# Minibinder design against nuclear transport factor 2B

The target was nuclear transport factor 2B from Mesangiospermae.

Target sequence: MSQMDPDAVSKAFVEHYYSTFDTNRVGLAGLYQEASMLTFEGQKIQGVQSIVAKLTSLPFQQCKHHISTVDCQPSGPASGMLVFVSGNLQLAGEEHALKFSQMFHLMPTPQGSFYVFNDIFRLNYA

Starting binder sequence: QSEEDARETARLLRRLRRAQRRMIRAIERSGPRPQTPEWFRVVEEAATDERREFARYLAHFAERAQ

Computed backbone of the complex, before any changes:
Amino acid sequence: MSQMDPDAVSKAFVEHYYSTFDTNRVGLAGLYQEASMLTFEGQKIQGVQSIVAKLTSLPFQQCKHHISTVDCQPSGPASGMLVFVSGNLQLAGEEHALKFSQMFHLMPTPQGSFYVFNDIFRLNYA
Amino acid sequence: QSEEDARETARLLRRLRRAQRRMIRAIERSGPRPQTPEWFRVVEEAATDERREFARYLAHFAERAQ
Repeated sequence: MSQMDPDAVSKAFVEHYYSTFDTNRVGLAGLYQEASMLTFEGQKIQGVQSIVAKLTSLPFQQCKHHISTVDCQPSGPASGMLVFVSGNLQLAGEEHALKFSQMFHLMPTPQGSFYVFNDIFRLNYA
Repeated sequence: QSEEDARETARLLRRLRRAQRRMIRAIERSGPRPQTPEWFRVVEEAATDERREFARYLAHFAERAQ
């Protein structure tokens, strides 16, 4: 069986993803591909170019993702991983953080890293 | 596991961040509108090194977690 620890890899990926998001979202271009799809609050967006354009156009510039939980499991017979994240999103200038959930379906790259093949982001209002 | 392991993790992360910054600068300098063939070429070329460094970082982290 594999020697890799999926939980450790998934946590490292997620930390890199949100650090990039919170620092400079243009950098997320390296984590998506043409086949990637993002559903952001119900809006479906296809392809790395459109996804990065969406994320950079959000009506806030500075934010901080605080991760509460990261769960992962294999997504099929190959090397894919499903990763489910919950946490809080703190927007600059806002008093209260927003609860969020995000599902990543990660697939391997030819270089041996992962990219986000499917992505579902939801703010969780009480 | 050790101070050496933490030092190697930091080194790999710095390399990844450098490659990422180069990718970002290349994308921003291209100035192309989103959804053009040129934009895809710029993204693909600039991202190759970042993806390679990311793979090294992930592999190291996975091995360290073992």

All structures and binding effects described here were predicted by computer, not measured.

## The first helix and the loop after it

The first variant combined I24L and T36S in the starting binder, and the modelled interface deteriorated sharply. Ile24, on the binder's first helix, had rested against target Asn24, Val26 and Gly27, while Thr36 in the loop had no lasting contact. The variant could not be placed reliably on the target. Leucine's different branching may fit that patch poorly, but neither mutation was tested alone.

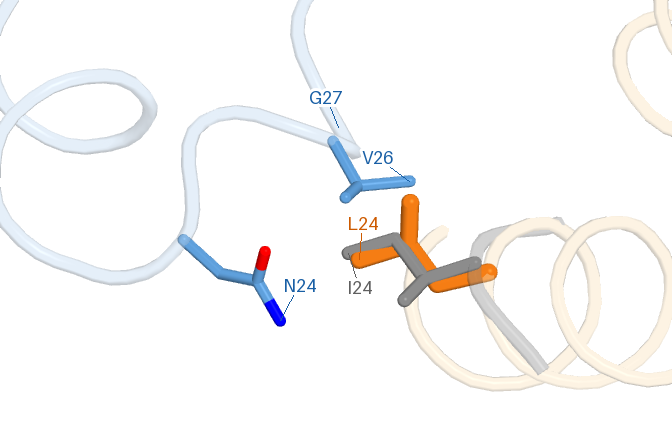
I24L overlaid on the starting pose, with the old side chain in gray, the new one in orange and target Asn24, Val26 and Gly27 in blue. Dashes in these pictures mark polar contacts in a single prediction; a bond that most other predictions lack is treated as absent in the text.

Pairing Q20Y with T36H also caused a large deterioration relative to the parent, the best design so far. Binder Gln20 had formed a hydrogen bond with target Thr20, and no dependable binding mode emerged for the variant. A bulky ring may be unable to reproduce that polar contact, though the loop mutation could also have been responsible.

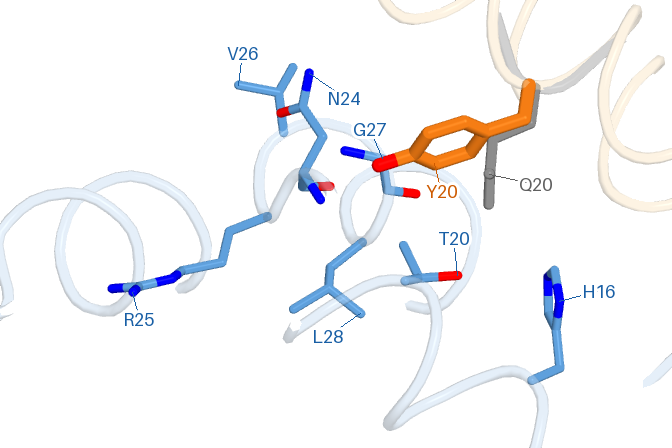
Q20Y overlaid on the parent's pose, near target His16, Thr20 and Asn24 through Leu28.

## Along the two helices

With F61V, the modelled interface improved, and this variant became the parent. On the binder's second helix, Phe61 had leaned on target Ala8 and Ala12, which valine only grazed. Since less contact gave a better result, the ring may have been too large for this stretch of target helix.

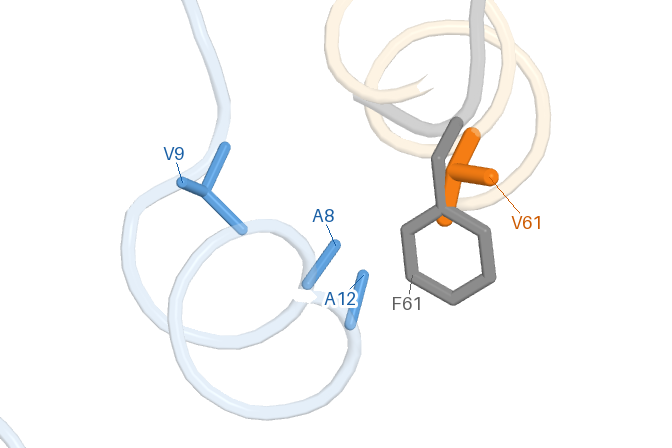
F61V beside target Ala8, Val9 and Ala12.

E28I and T48N together made the modelled interface deteriorate badly. Binder Glu28 had brushed target Asn24 and Val26 from the first helix, and Thr48 had lain against target Gln111 from the second. One mutation removed a charge and the other a branched side chain, but the variant's placement was too uncertain to show which mattered.

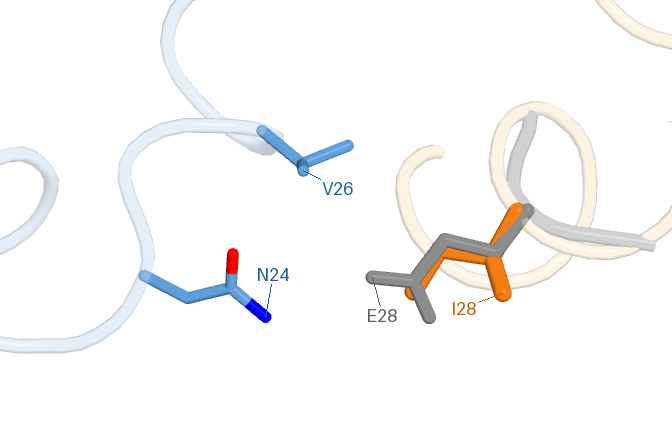
E28I overlaid on the parent's pose, with target Asn24 and Val26.

The next variant carried R51M and A62I, and its modelled interface deteriorated severely. In the parent, binder Arg51 lay against target Thr109 and Gln111, and binder Ala62 against target Met4. No convincing complex was predicted after the change. Methionine may suit those polar neighbours poorly, or isoleucine may need more room than position 62 offers.

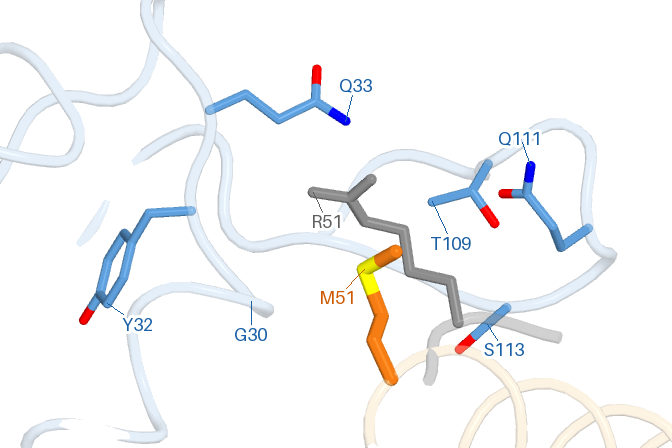
R51M among target Gly30, Thr109, Gln111 and Ser113.

A55G with A62G improved the modelled interface, and both mutations were carried forward. Binder Ala55 had sat against target Gly112 and Ser113, whereas Gly55 only skimmed them and Gln111. At binder position 62, the contact with target Met4 gave way to a hydrogen bond between the backbones of Gly62 and target Asp5. Glycine usually costs helix stability, but losing the methyl groups may have let the helix settle closer. The two contributions were not separated.

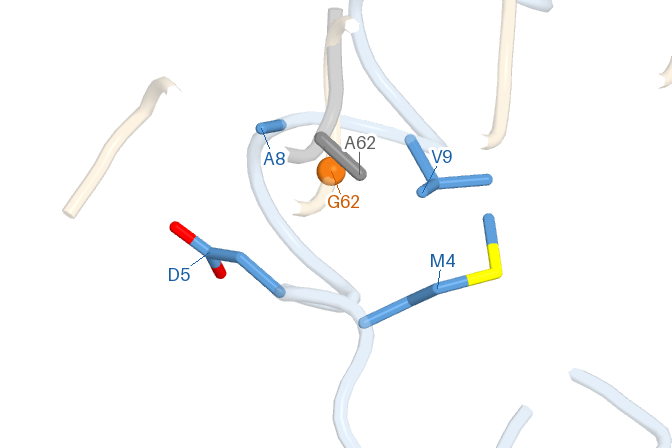
A62G beside target Met4, Asp5, Ala8 and Val9.

## Around target His16 and Gly30

When E50Y and R51Q were introduced together, the modelled interface improved, giving a new parent. Binder Glu50 had scarcely reached target His16 and Gly30. Tyr50 hydrogen-bonded to His16 and lay against His16, Gly30 and Leu31, a partly polar, partly hydrophobic patch that plausibly suits a ring bearing a hydroxyl.

Binder Arg51 had rested only on target Gln111. Gln51 kept that contact and added hydrogen bonds to target Thr109, Ser113 and the backbone of Gly30, consistent with an amide's ability to both donate and accept. Binder Leu58 also gained contact with target Phe13. Either mutation, or both, could have produced the gain.

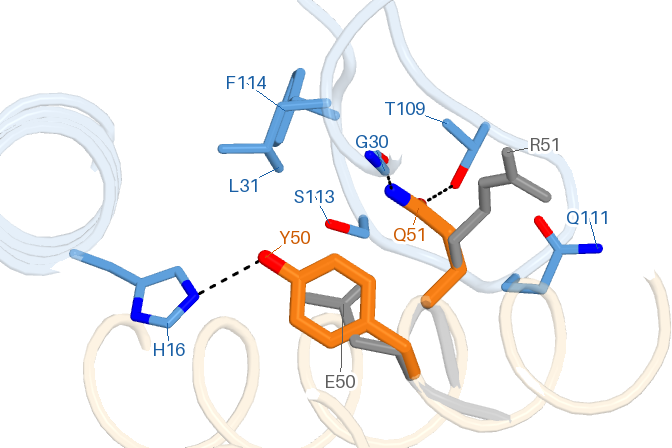
E50Y and R51Q with target His16, Gly30, Leu31, Thr109, Gln111 and Ser113.

## The rim and the connecting loop

I27V left the modelled interface essentially unchanged, so the parent was retained. Both side chains reached from the binder's first helix to target Val26, suggesting that isoleucine's extra carbon added little to this hydrophobic contact.

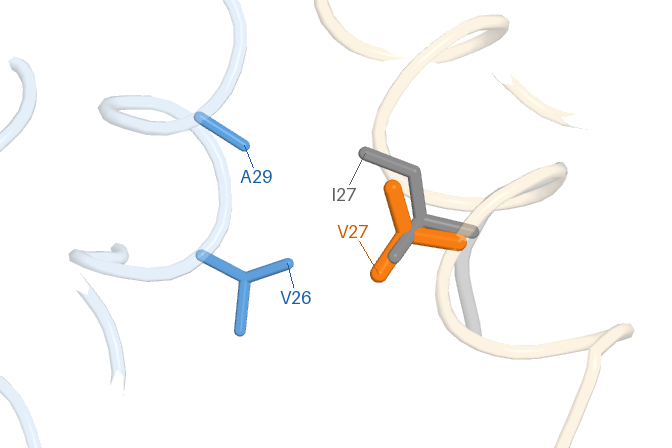
I27V next to target Val26 and Ala29.

The combination of R17K and Q35G made no appreciable difference. Neither arginine nor lysine at position 17 of the first helix engaged the target consistently. Gly35 in the binder's loop came just within reach of target Gln49, where Gln35 had made no stable contact, and binder Gln51 gained packing against target Thr109. Neither mutation was kept.

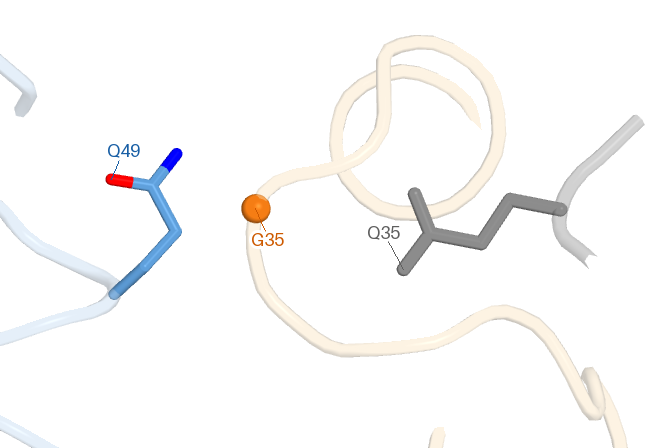
Q35G near target Gln49, with the parent overlaid on the variant's pose.

With L16V and Q35G, the modelled interface held steady and the parent stayed. Shortening Leu16 on the binder's first helix reduced its packing against target His16 to a light touch, while Gly35 again brushed target Gln49. Binder Gln51 added packing with target Thr109 and a hydrogen bond to the backbone of target Phe114. These shifts may have cancelled out, or each may have been minor.

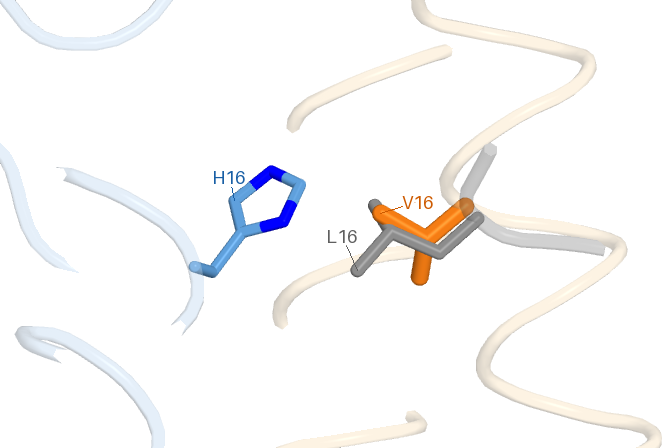
L16V beside target His16.

A59E had no clear effect and was not adopted. Ala59 on the binder's second helix had grazed target Met4, and glutamate made similarly faint contact with Ser2 and Met4. The position was probably exposed enough for a charge to remain in water.

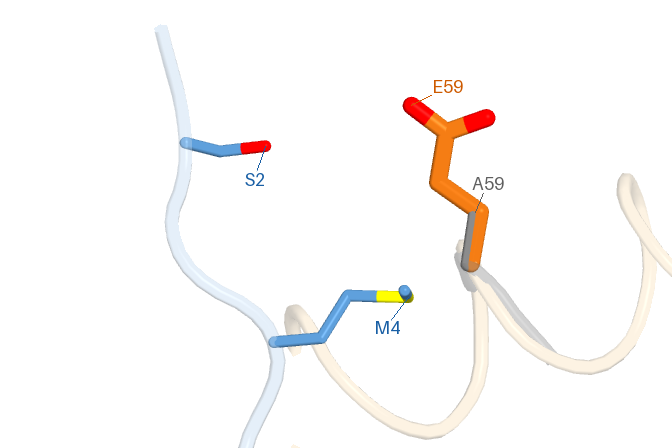
A59E near target Ser2 and Met4.

After P34I, the modelled interface was much as before. Pro34 in the parent's loop had no persistent partner, whereas isoleucine settled against target Gln49. Extra contact with this polar residue apparently offered little, and proline was retained.

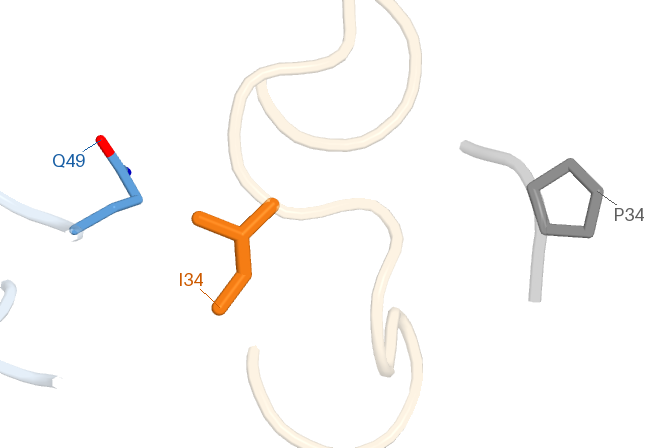
P34I and target Gln49, with the parent overlaid on the variant's pose.

## The second helix's aromatic residues and the loop

A variant carrying Q1M and F54L came out level with the parent and did not replace it. Binder residue 1 had no stable target contact in either form. Binder Phe54 had touched target Phe13, His16, Leu31 and Ser113, and leucine kept only His16 and Ser113. Meanwhile, binder Gln51 gained packing with target Thr109 and a hydrogen bond to the target's Phe114 backbone, which may have compensated for the smaller side chain.

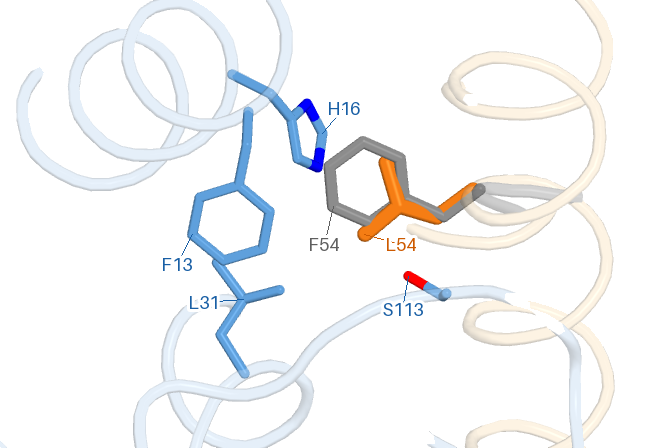
F54L among target Phe13, His16, Leu31 and Ser113.

Y50L made the modelled interface deteriorate steeply. Leucine still met target Gly30, but lost tyrosine's hydrogen bond to target His16 and its packing with His16 and Leu31. New contacts from binder Gln20 to target His16 and Thr20, and from binder Gln51 to target Thr109, did not make up the loss. This single mutation showed that the parent depended on Tyr50, probably for its reach, its hydroxyl or both.

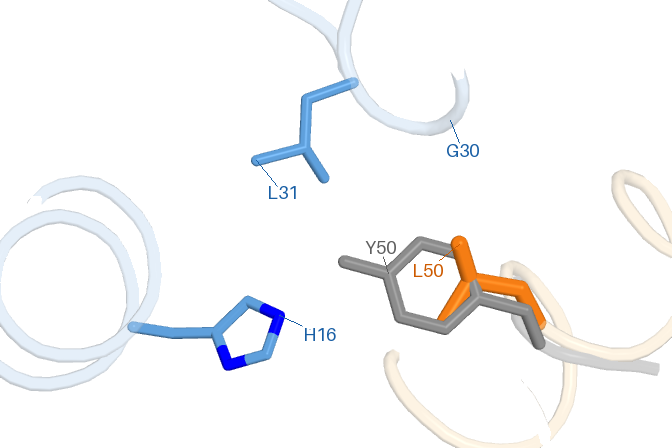
Y50L with target His16, Gly30 and Leu31.

The modelled interface deteriorated with Y57I and E63D, though less drastically. Binder Tyr57 and Glu63 had lightly touched target Ala12 and Ser2, respectively, and neither replacement held a contact. Binder Leu58 also lost its packing against target Ala12 and Phe13. Isoleucine branches close to the backbone and aspartate is a poor helix former, so either might have disturbed how this segment sat.

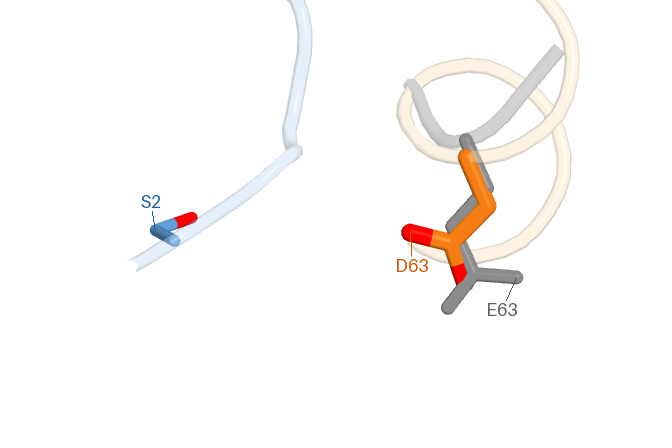
E63D near target Ser2.

On its own, Q35G left the modelled interface about the same and was not kept. Neither residue at this loop position made steady contact with the target, and added packing between binder Gln51 and target Thr109 again brought no evident benefit.

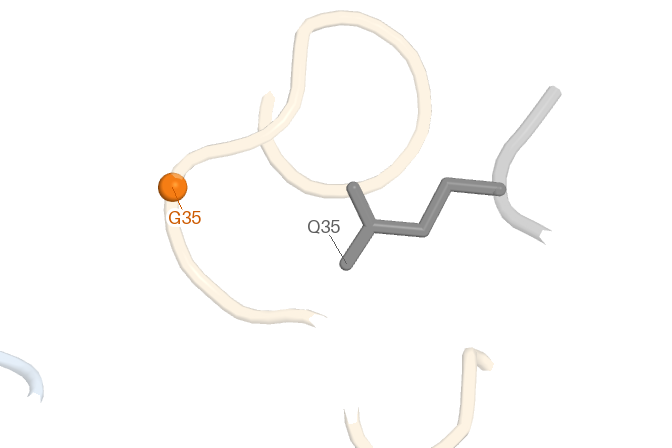
Q35G with the parent overlaid on the variant's pose and no target residue close enough to be drawn.

## The interface as a whole

The best design carried E50Y, R51Q, A55G, F61V and A62G. Its modelled interface was greatly improved over the starting design's and was predicted with confidence.

Final binder sequence: QSEEDARETARLLRRLRRAQRRMIRAIERSGPRPQTPEWFRVVEEAATDYQREFGRYLAHVGERAQ

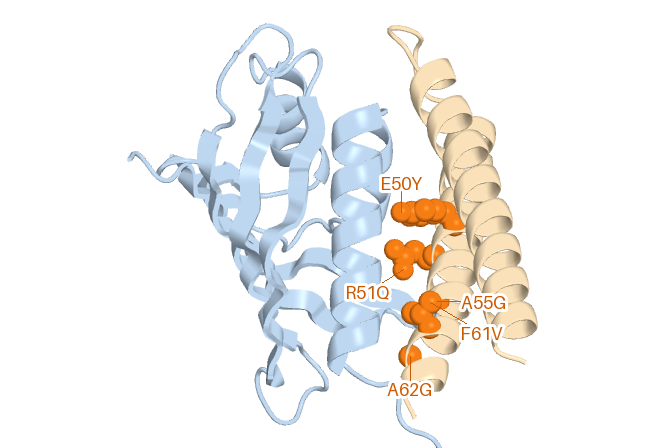
The final complex, with the target in pale blue, the binder in pale orange and the side chains that differ from the start as orange spheres.

On the binder's second helix, the predictions favored tyrosine at position 50, bonded to target His16 and covering Gly30 and Leu31. Next to it, glutamine at 51 linked target Gly30, Thr109 and Ser113. Hydrophobic side chains at binder positions 54 and 58 covered the target helix from Val9 to His16, with leucine tolerated at 54. Small residues were preferred nearby: valine at 61 and the glycine pair at 55 and 62, the latter bonding to the backbone of target Asp5.

On the first helix, the favored design kept polar Gln20 against target Thr20, and hydrophobic Met23, Ile24 and Ile27 over the target surface from Asn24 to Gly30. Mutations at binder positions 16, 17, 27, 34, 35 and 59 made little predicted difference.

The clearest change to avoid was leucine in place of Tyr50. The predictions also disfavored I24L with T36S, Q20Y with T36H, E28I with T48N, R51M with A62I and, less strongly, Y57I with E63D, although these were assessed only as pairs.